Designing a nanobody against TusC

The target was TusC, a sulfurtransferase complex subunit from an unclassified Gilvimarinus, and the sequence used may be just one domain of it. The site lay toward its C-terminal end, across helices, strands and loops.

The target sequence: MSRILCVSRHAPYQTSHANDALDAVLAAGAFDQDIGLLLIDEGVWQLVTQQDAPYVGKKDLSKKLCALALYGIENIFVHEPSLQGRLLTRDSLCLDNVQLLTNKETRQLFDQYEQILSF

The starting binder, a nanobody of 125 residues: QVQLQESGGGLVQPGGSLRLSCAASGFTLKKRVAGWFRQAPGKEREFVAASRSNIGDTNYADSVKGRFTISTDNAKNTVYLQMNSLNSGDTAVYYCAADKYGNPISDEPSGYDYWGQGTQVTVSS

Here is the predicted structure of the unmutated complex.
Amino acid sequence: MSRILCVSRHAPYQTSHANDALDAVLAAGAFDQDIGLLLIDEGVWQLVTQQDAPYVGKKDLSKKLCALALYGIENIFVHEPSLQGRLLTRDSLCLDNVQLLTNKETRQLFDQYEQILSF
Amino acid sequence: QVQLQESGGGLVQPGGSLRLSCAASGFTLKKRVAGWFRQAPGKEREFVAASRSNIGDTNYADSVKGRFTISTDNAKNTVYLQMNSLNSGDTAVYYCAADKYGNPISDEPSGYDYWGQGTQVTVSS
Repeated sequence: MSRILCVSRHAPYQTSHANDALDAVLAAGAFDQDIGLLLIDEGVWQLVTQQDAPYVGKKDLSKKLCALALYGIENIFVHEPSLQGRLLTRDSLCLDNVQLLTNKETRQLFDQYEQILSF
Repeated sequence: QVQLQESGGGLVQPGGSLRLSCAASGFTLKKRVAGWFRQAPGKEREFVAASRSNIGDTNYADSVKGRFTISTDNAKNTVYLQMNSLNSGDTAVYYCAADKYGNPISDEPSGYDYWGQGTQVTVSS
């Protein structure tokens, strides 16, 4: 049984990459695949609560993020240095059930998964 | 009610081994950092080891590397510390600790939210 890590690096409103990563995770969850989602670099903005956002695309992404919980997808990881570099903390995130990873732990995460899909 | 309960402490000769256990109730260790600190008489509580089992991350104090091994049994919701090649410098009260939120491993006591009551380990010739 293959363990797949989806790496999502892009802000929610710049490209379709953020939505593509979430669609892949939801599809893999539906087929009983062992799937994880890592939000890193600009991808951390996908989890930030939106206030005066000029783009509607983040609202659609929020619906898909909520769907991860309904499908029982529990392996959601966030690269902590990516948050810190953007002056964000756990309190900035709209999901409570995420694991914050150091650089060391992020490298170890890549060693645990057999397939890495980058978006 | 969240609880951490240590067991396995005792008296041991230099060079001997002990295995400490810490059973968690009221929450699951699977997604949490859990670990061990120790406090010798007259000293501050110091980091021994911690792990986050679902990622495979571990960290050890330099003074115990190669002698101690931390592990987790998720089915029993229990974290263990296997202590080998014990010496008098290992004499201390050992405390189990766990993080509530899924934050990264810390070597500072302030990085942990839940604490056990401690179990005494004494190494004497």

Numbering runs sequentially along each chain, without an antibody numbering scheme. All structures and binding outcomes here are computer predictions, and none was measured. Each step was made on the best design so far, the running best, and compared with it.

The first step changed the binder's Gly102 to Phe, in CDR3. The glycine's backbone had hydrogen-bonded to the target's Arg90 and to the backbone of its Leu100. In comparison to the running best, the binder carrying Phe102 showed a predicted loss of affinity. It could not be placed reliably on the target, so no contacts explained the loss. The starting design was kept.

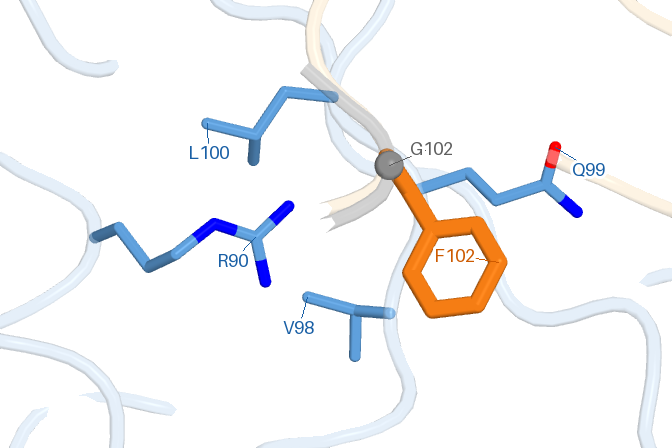
Gly102 to Phe, overlaid on the earlier pose, with the old side chain in gray, the new one in orange and the target's Arg90, Val98, Gln99 and Leu100 in blue. The close-ups each come from a single predicted structure, whose polar contacts are dashed; some don't hold up in repeat predictions, and the text doesn't count them.

The next step changed Ile105 to Leu, also in CDR3, where isoleucine only grazed the target's Glu105. This replacement produced looser predicted binding than the running best and was dropped. The pose was again uncertain. The two residues are isomers, so shape may have mattered here as well as hydrophobicity.

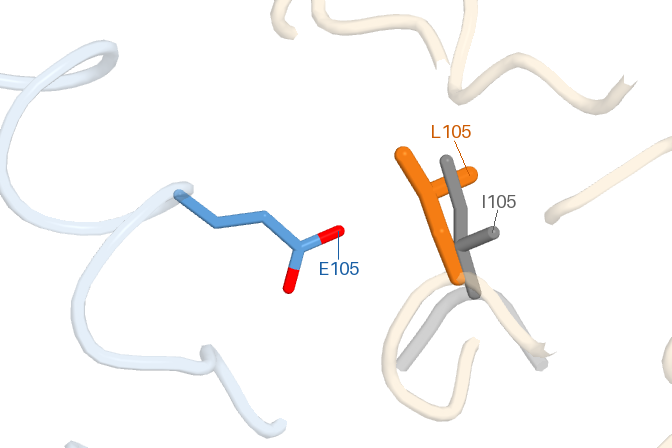
Ile105 to Leu, overlaid on the earlier pose beside the target's Glu105.

In CDR2 came Asp57 to Ile. The aspartate had formed a salt bridge with the target's Lys104 but also lay against its like-charged Glu105. With the replacement adopted, the target was predicted to be held more tightly. Isoleucine nestled against the target's Leu101, Glu105, Gln108 and Leu109. Elsewhere, the salt bridge to target Glu74 passed from binder Lys31 to Lys30, and binder Asn54 gained a hydrogen bond to target Asn75. Relieving repulsion and covering nonpolar surface probably outweighed losing the Lys104 pairing. This became the running best.

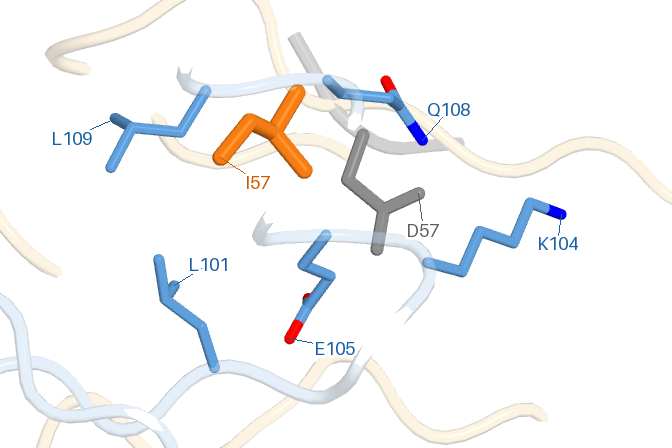
Asp57 to Ile, with the target's Leu101, Lys104, Glu105, Gln108 and Leu109.

One step combined Thr58 to Asn, Gly102 to Lys, Asn103 to Asp and Pro104 to Arg. Thr58 had made a backbone hydrogen bond to the target's Gln108. Gly102 had bonded to target Arg90 and Leu100, Asn103 had bonded to Arg90, and Pro104 had rested on target Glu80 and Leu100 and against Thr102. When these went into the binder, predicted affinity fell sharply, and no dependable pose emerged. Crowding new charges into CDR3 may have disturbed the loop, but no single replacement could be blamed. The set was discarded.

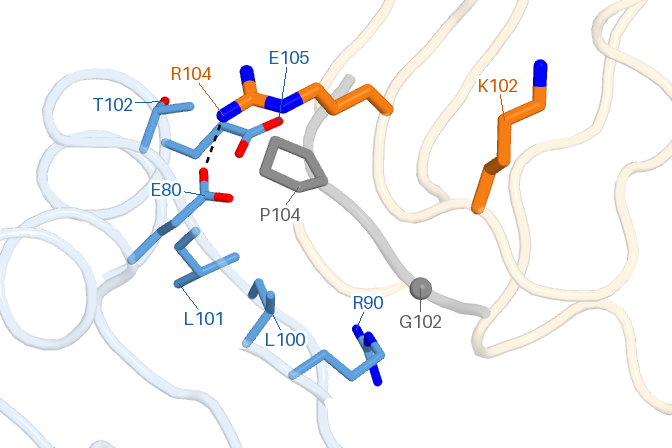
Pro104 to Arg and Gly102 to Lys, near the target's Glu80, Arg90, Leu100 and Thr102.

Then came Ile57 to Leu, where isoleucine touched the target's Leu101, Glu105, Gln108 and Leu109. The binder carrying leucine showed a loss of predicted affinity against the running best. It reached only Glu105 and Gln108, while binder Arg52 and Ile55 also lost some packing. Branching farther from the backbone apparently suited this helix face less well, and Ile57 stayed.

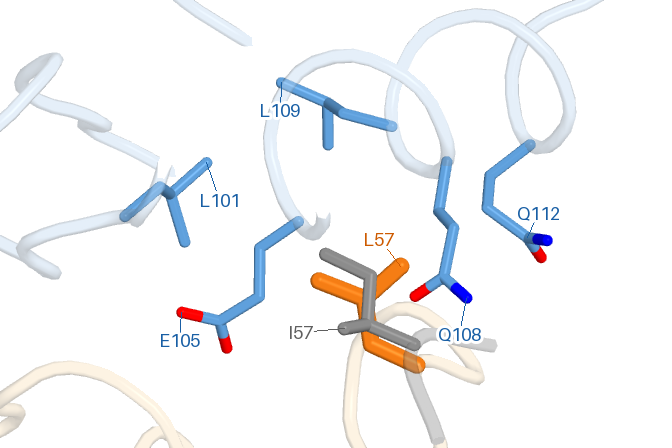
Ile57 to Leu, with the target's Leu101, Glu105, Gln108 and Leu109.

The following step changed Ile55 to Tyr. This CDR2 isoleucine had leaned on the target's Leu109, Gln112 and Tyr113. Tyrosine produced looser binding in the prediction and was not retained. It lay instead against target Asn75, Phe77 and Gln99, hydrogen-bonding to Asn75 and Gln99. Binder Lys31 regained its salt bridge, but Asn54 lost its bond to target Asn75 and Gly56 its backbone bond to target Gln112. The large ring probably shifted the loop, costing more than it gained.

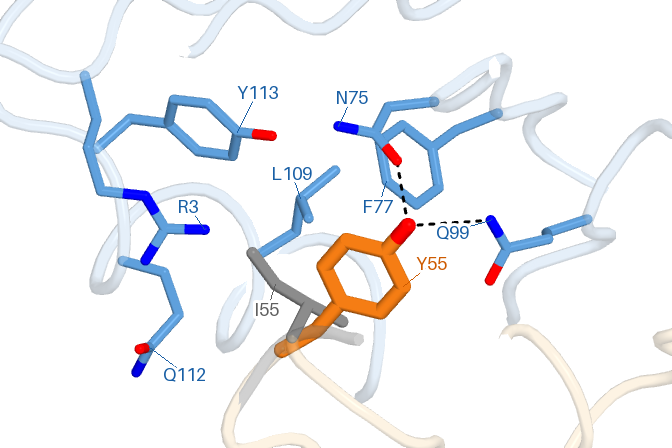
Ile55 to Tyr, among the target's Asn75, Phe77, Gln99, Leu109, Gln112 and Tyr113.

Next was Ile105 to Met. By now the isoleucine lay against the target's Glu105 and made a backbone hydrogen bond to it. With methionine adopted, the target was expected to be held more tightly, and this became the running best. Both contacts persisted, and binder Pro104 lost touch with target Thr102, so the contacts did not explain the gain. A flexible, unbranched nonpolar chain may fit along the glutamate better than either branched one.

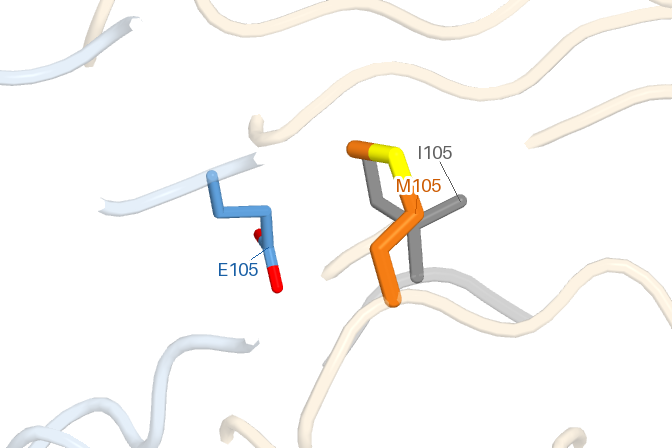
Ile105 to Met, beside the target's Glu105.

Another step joined Ile55 to Phe, Ile57 to Val, Asn103 to Ser and Pro104 to Thr. Ile55 had brushed the target's Arg3, Phe77, Leu109 and Gln112, and Ile57 had covered its Glu105, Gln108 and Leu109. Asn103 had bonded to target Arg90, and Pro104 had touched target Glu80 and Leu100. When these were put in, computed affinity fell steeply. The binder found no trustworthy placement, leaving the cause unresolved, and the set was dropped.

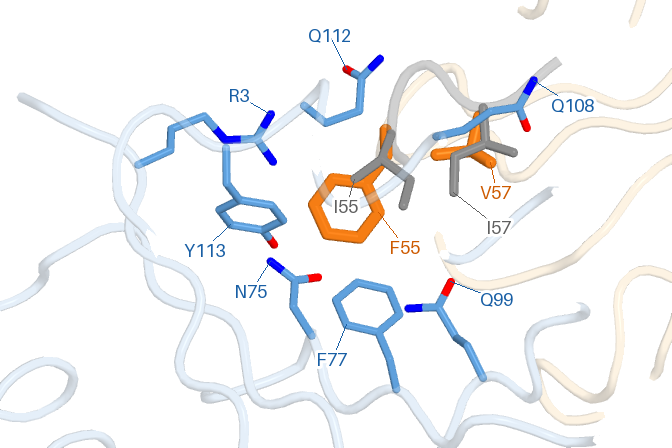
Ile55 to Phe and Ile57 to Val, near the target's Arg3, Phe77, Gln108 and Gln112.

Ile57 to Val was then made alone, at the residue covering the target's Glu105, Gln108 and Leu109. Compared with the running best, this binder showed lower predicted affinity. Valine missed Leu109, and binder Gly56 lost its bond to target Gln112, although the Lys31 salt bridge returned. Valine branches like isoleucine but is a carbon shorter, so reach seemed to matter too. Ile57 remained.

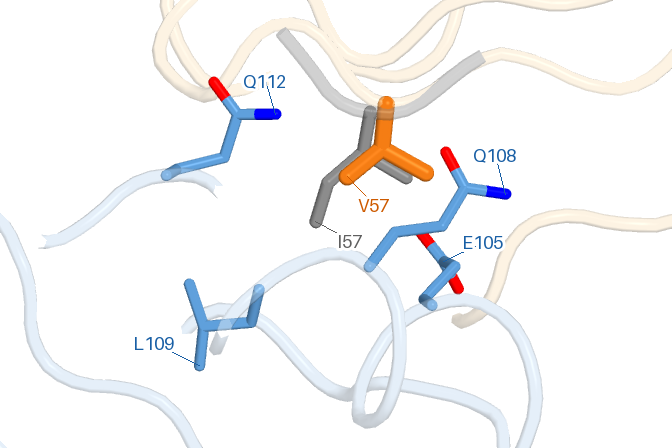
Ile57 to Val, with the target's Glu105, Gln108, Leu109 and Gln112.

The next step made Gly56 to His, Asn59 to Asp, Tyr101 to Phe and Pro104 to Gln. Gly56 had bonded through its backbone to the target's Gln112, and Asn59 had bonded to target Lys104. Tyr101 had lain against target Arg90 with a backbone bond to it, and Pro104 had touched target Glu80 and Leu100. Together the replacements produced much looser predicted binding and were discarded. Yet His56 and Phe101 kept the old contacts, and Asp59 formed a salt bridge with Lys104. Gln104 touched target Glu80, Leu101 and Thr102 and paired backbones with Leu100. These plausible contacts did not account for the loss.

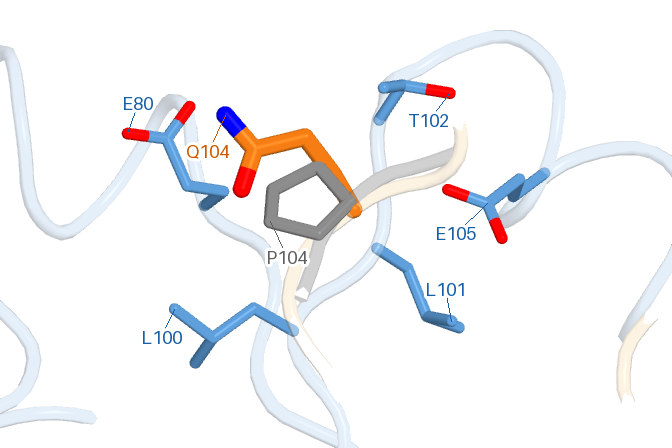
Pro104 to Gln, with the target's Glu80, Leu100, Leu101 and Thr102.

Then came Met105 to Asn, where methionine lay along the target's Glu105 and bonded to it through the backbone. With asparagine, the target was predicted to be held far more weakly, and the pose was unreliable. A short polar side chain probably could not supply methionine's nonpolar surface. Met105 stayed.

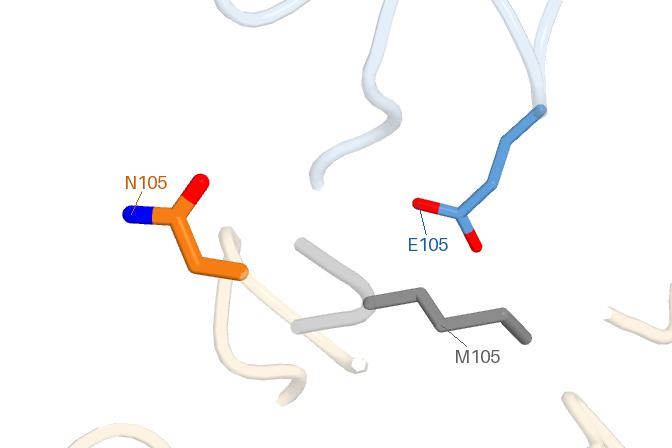
Met105 to Asn, overlaid on the earlier pose beside the target's Glu105.

Pro104 to Ser followed, at the residue resting on the target's Glu80 and Leu100. When serine went in, predicted affinity held about level. It hydrogen-bonded to Glu80, touched target Leu100 and Leu101, and paired backbones with Leu100, helped presumably by the amide hydrogen that proline lacks. The new bonds may have just offset the loss of proline's rigidity. The running best was unchanged.

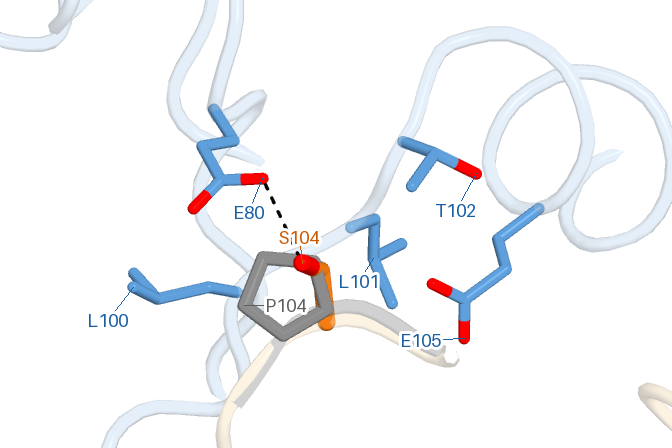
Pro104 to Ser, with the target's Glu80, Leu100 and Leu101.

A further step combined Asn54 to Gly, Gly56 to Asp, Gly102 to Phe and Pro104 to Ser. Asn54 had bonded to the target's Asn75, and Gly56 to its Gln112. Gly102 had bonded to target Arg90 and Leu100, and Pro104 had touched target Glu80 and Leu100. The binder carrying them showed a predicted gain in affinity and became the running best. Gly54 made no lasting contact, and Asp56 kept the backbone bond. Phe102 kept glycine's bonds and laid its ring against target Asn97 and Gln99, while Ser104 bonded to Glu80 and Leu100 as before. Phe102 alone had hurt the starting design and Ser104 alone had been neutral, so the credit belonged to the set. The surrounding sequence may have determined whether the ring was tolerated.

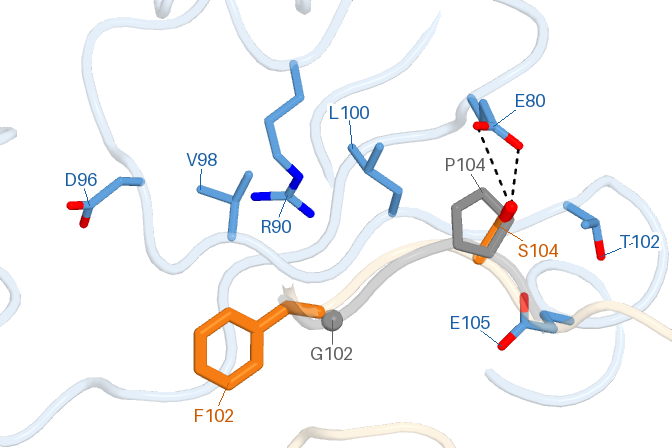
Gly102 to Phe and Pro104 to Ser, near the target's Glu80, Arg90, Val98 and Leu100.

Next came Arg52 to Lys, Asp56 to Thr, Asn59 to Ser and Asn103 to Tyr. Arg52 had lain against the target's Gln99 and Leu101, bonded to its Leu100 backbone and formed a salt bridge with its Glu105. Asp56, Asn59 and Asn103 had bonded to target Gln112, Lys104 and Arg90, respectively. The set produced far looser modelled binding, with no credible pose, and was dropped. Lysine cannot reproduce arginine's spread of hydrogen bonds, a possible cause that this step did not isolate.

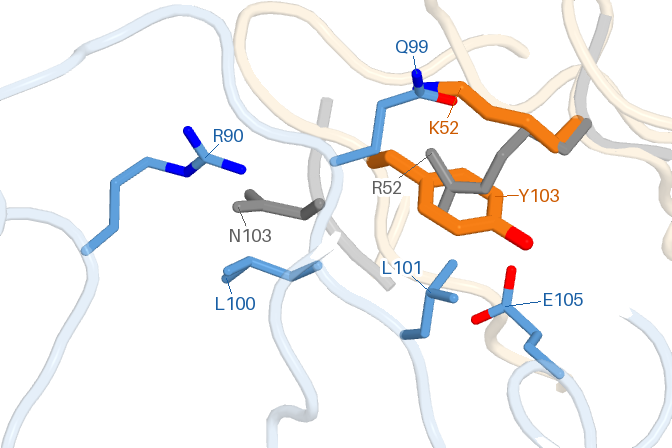
Arg52 to Lys and Asn103 to Tyr, overlaid on the earlier pose with the target's Arg90, Gln99, Leu100, Leu101 and Glu105.

Ile55 to Val altered a residue now touching the target's Phe77 and Gln112. With valine, the target was expected to be held about equally tightly. Only the Phe77 contact remained, suggesting that a compact nonpolar side chain was enough. Ile55 was kept.

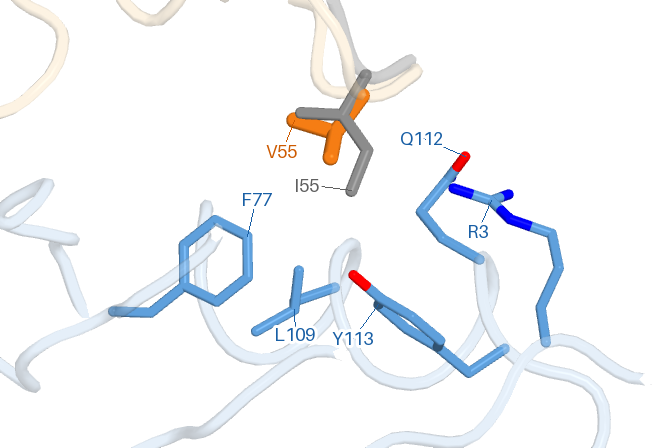
Ile55 to Val, near the target's Phe77, Leu109 and Gln112.

Then came Tyr101 to Ser, where tyrosine's contact was now a backbone hydrogen bond to the target's Arg90. When serine was put in, predicted affinity was about the same. The bond survived, so the ring apparently contributed little in this design. Tyr101 stayed.

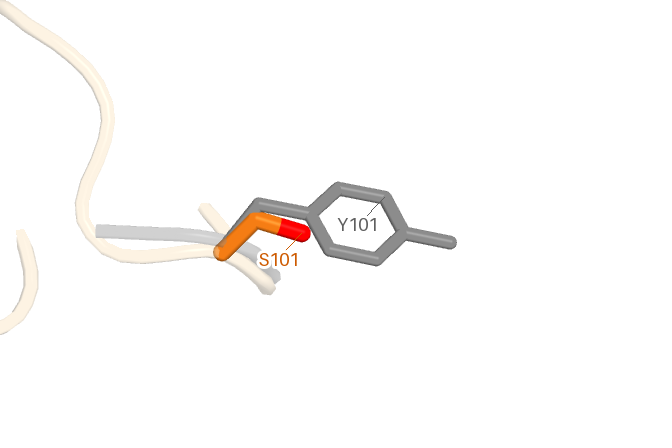
Tyr101 to Ser, with no target residue near enough to be drawn.

Met105 to Asn was made on the current running best, where methionine still touched the target's Glu105 and bonded to it through the backbone. This binder showed a large loss of predicted affinity and was not kept. Asparagine preserved both contacts, which left the loss unexplained, but the repeated result suggested a need for methionine's length and nonpolar character.

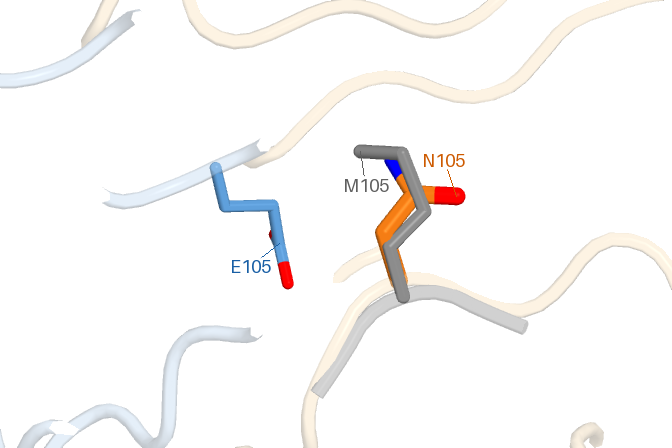
Met105 to Asn, beside the target's Glu105.

The overall best carried Asn54 to Gly, Gly56 to Asp, Asp57 to Ile, Gly102 to Phe, Pro104 to Ser and Ile105 to Met. It was predicted to bind far better than the start, with a confidently modelled interface.

Its sequence: QVQLQESGGGLVQPGGSLRLSCAASGFTLKKRVAGWFRQAPGKEREFVAASRSGIDITNYADSVKGRFTISTDNAKNTVYLQMNSLNSGDTAVYYCAADKYFNSMSDEPSGYDYWGQGTQVTVSS

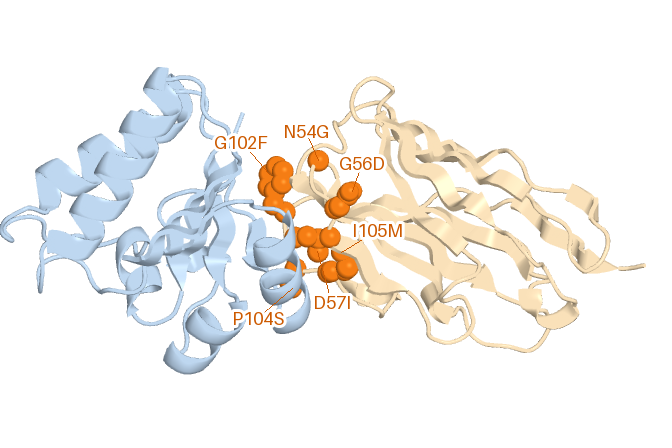
The final complex, with the target in pale blue, the binder in pale orange and the side chains that differ from the start as orange spheres.

The predictions favored an interface carried by CDR2 and CDR3. In CDR2, they preferred isoleucine at binder position 57, against the target's Glu105, Gln108 and Leu109, and a compact nonpolar residue at 55, beside target Phe77. Binder Arg52 linked target Leu100 and Glu105, and Asn103 bonded to target Arg90, though neither was tested alone. In CDR3, they favored methionine at 105 and backbone bonds from positions 101 to 104 to target Arg90 and Leu100. Position 101 took tyrosine or serine, 104 took proline or serine, and Phe102 was favored only alongside other replacements. The predictions argued against aspartate, leucine or valine at 57, tyrosine at 55, and leucine or especially asparagine at 105.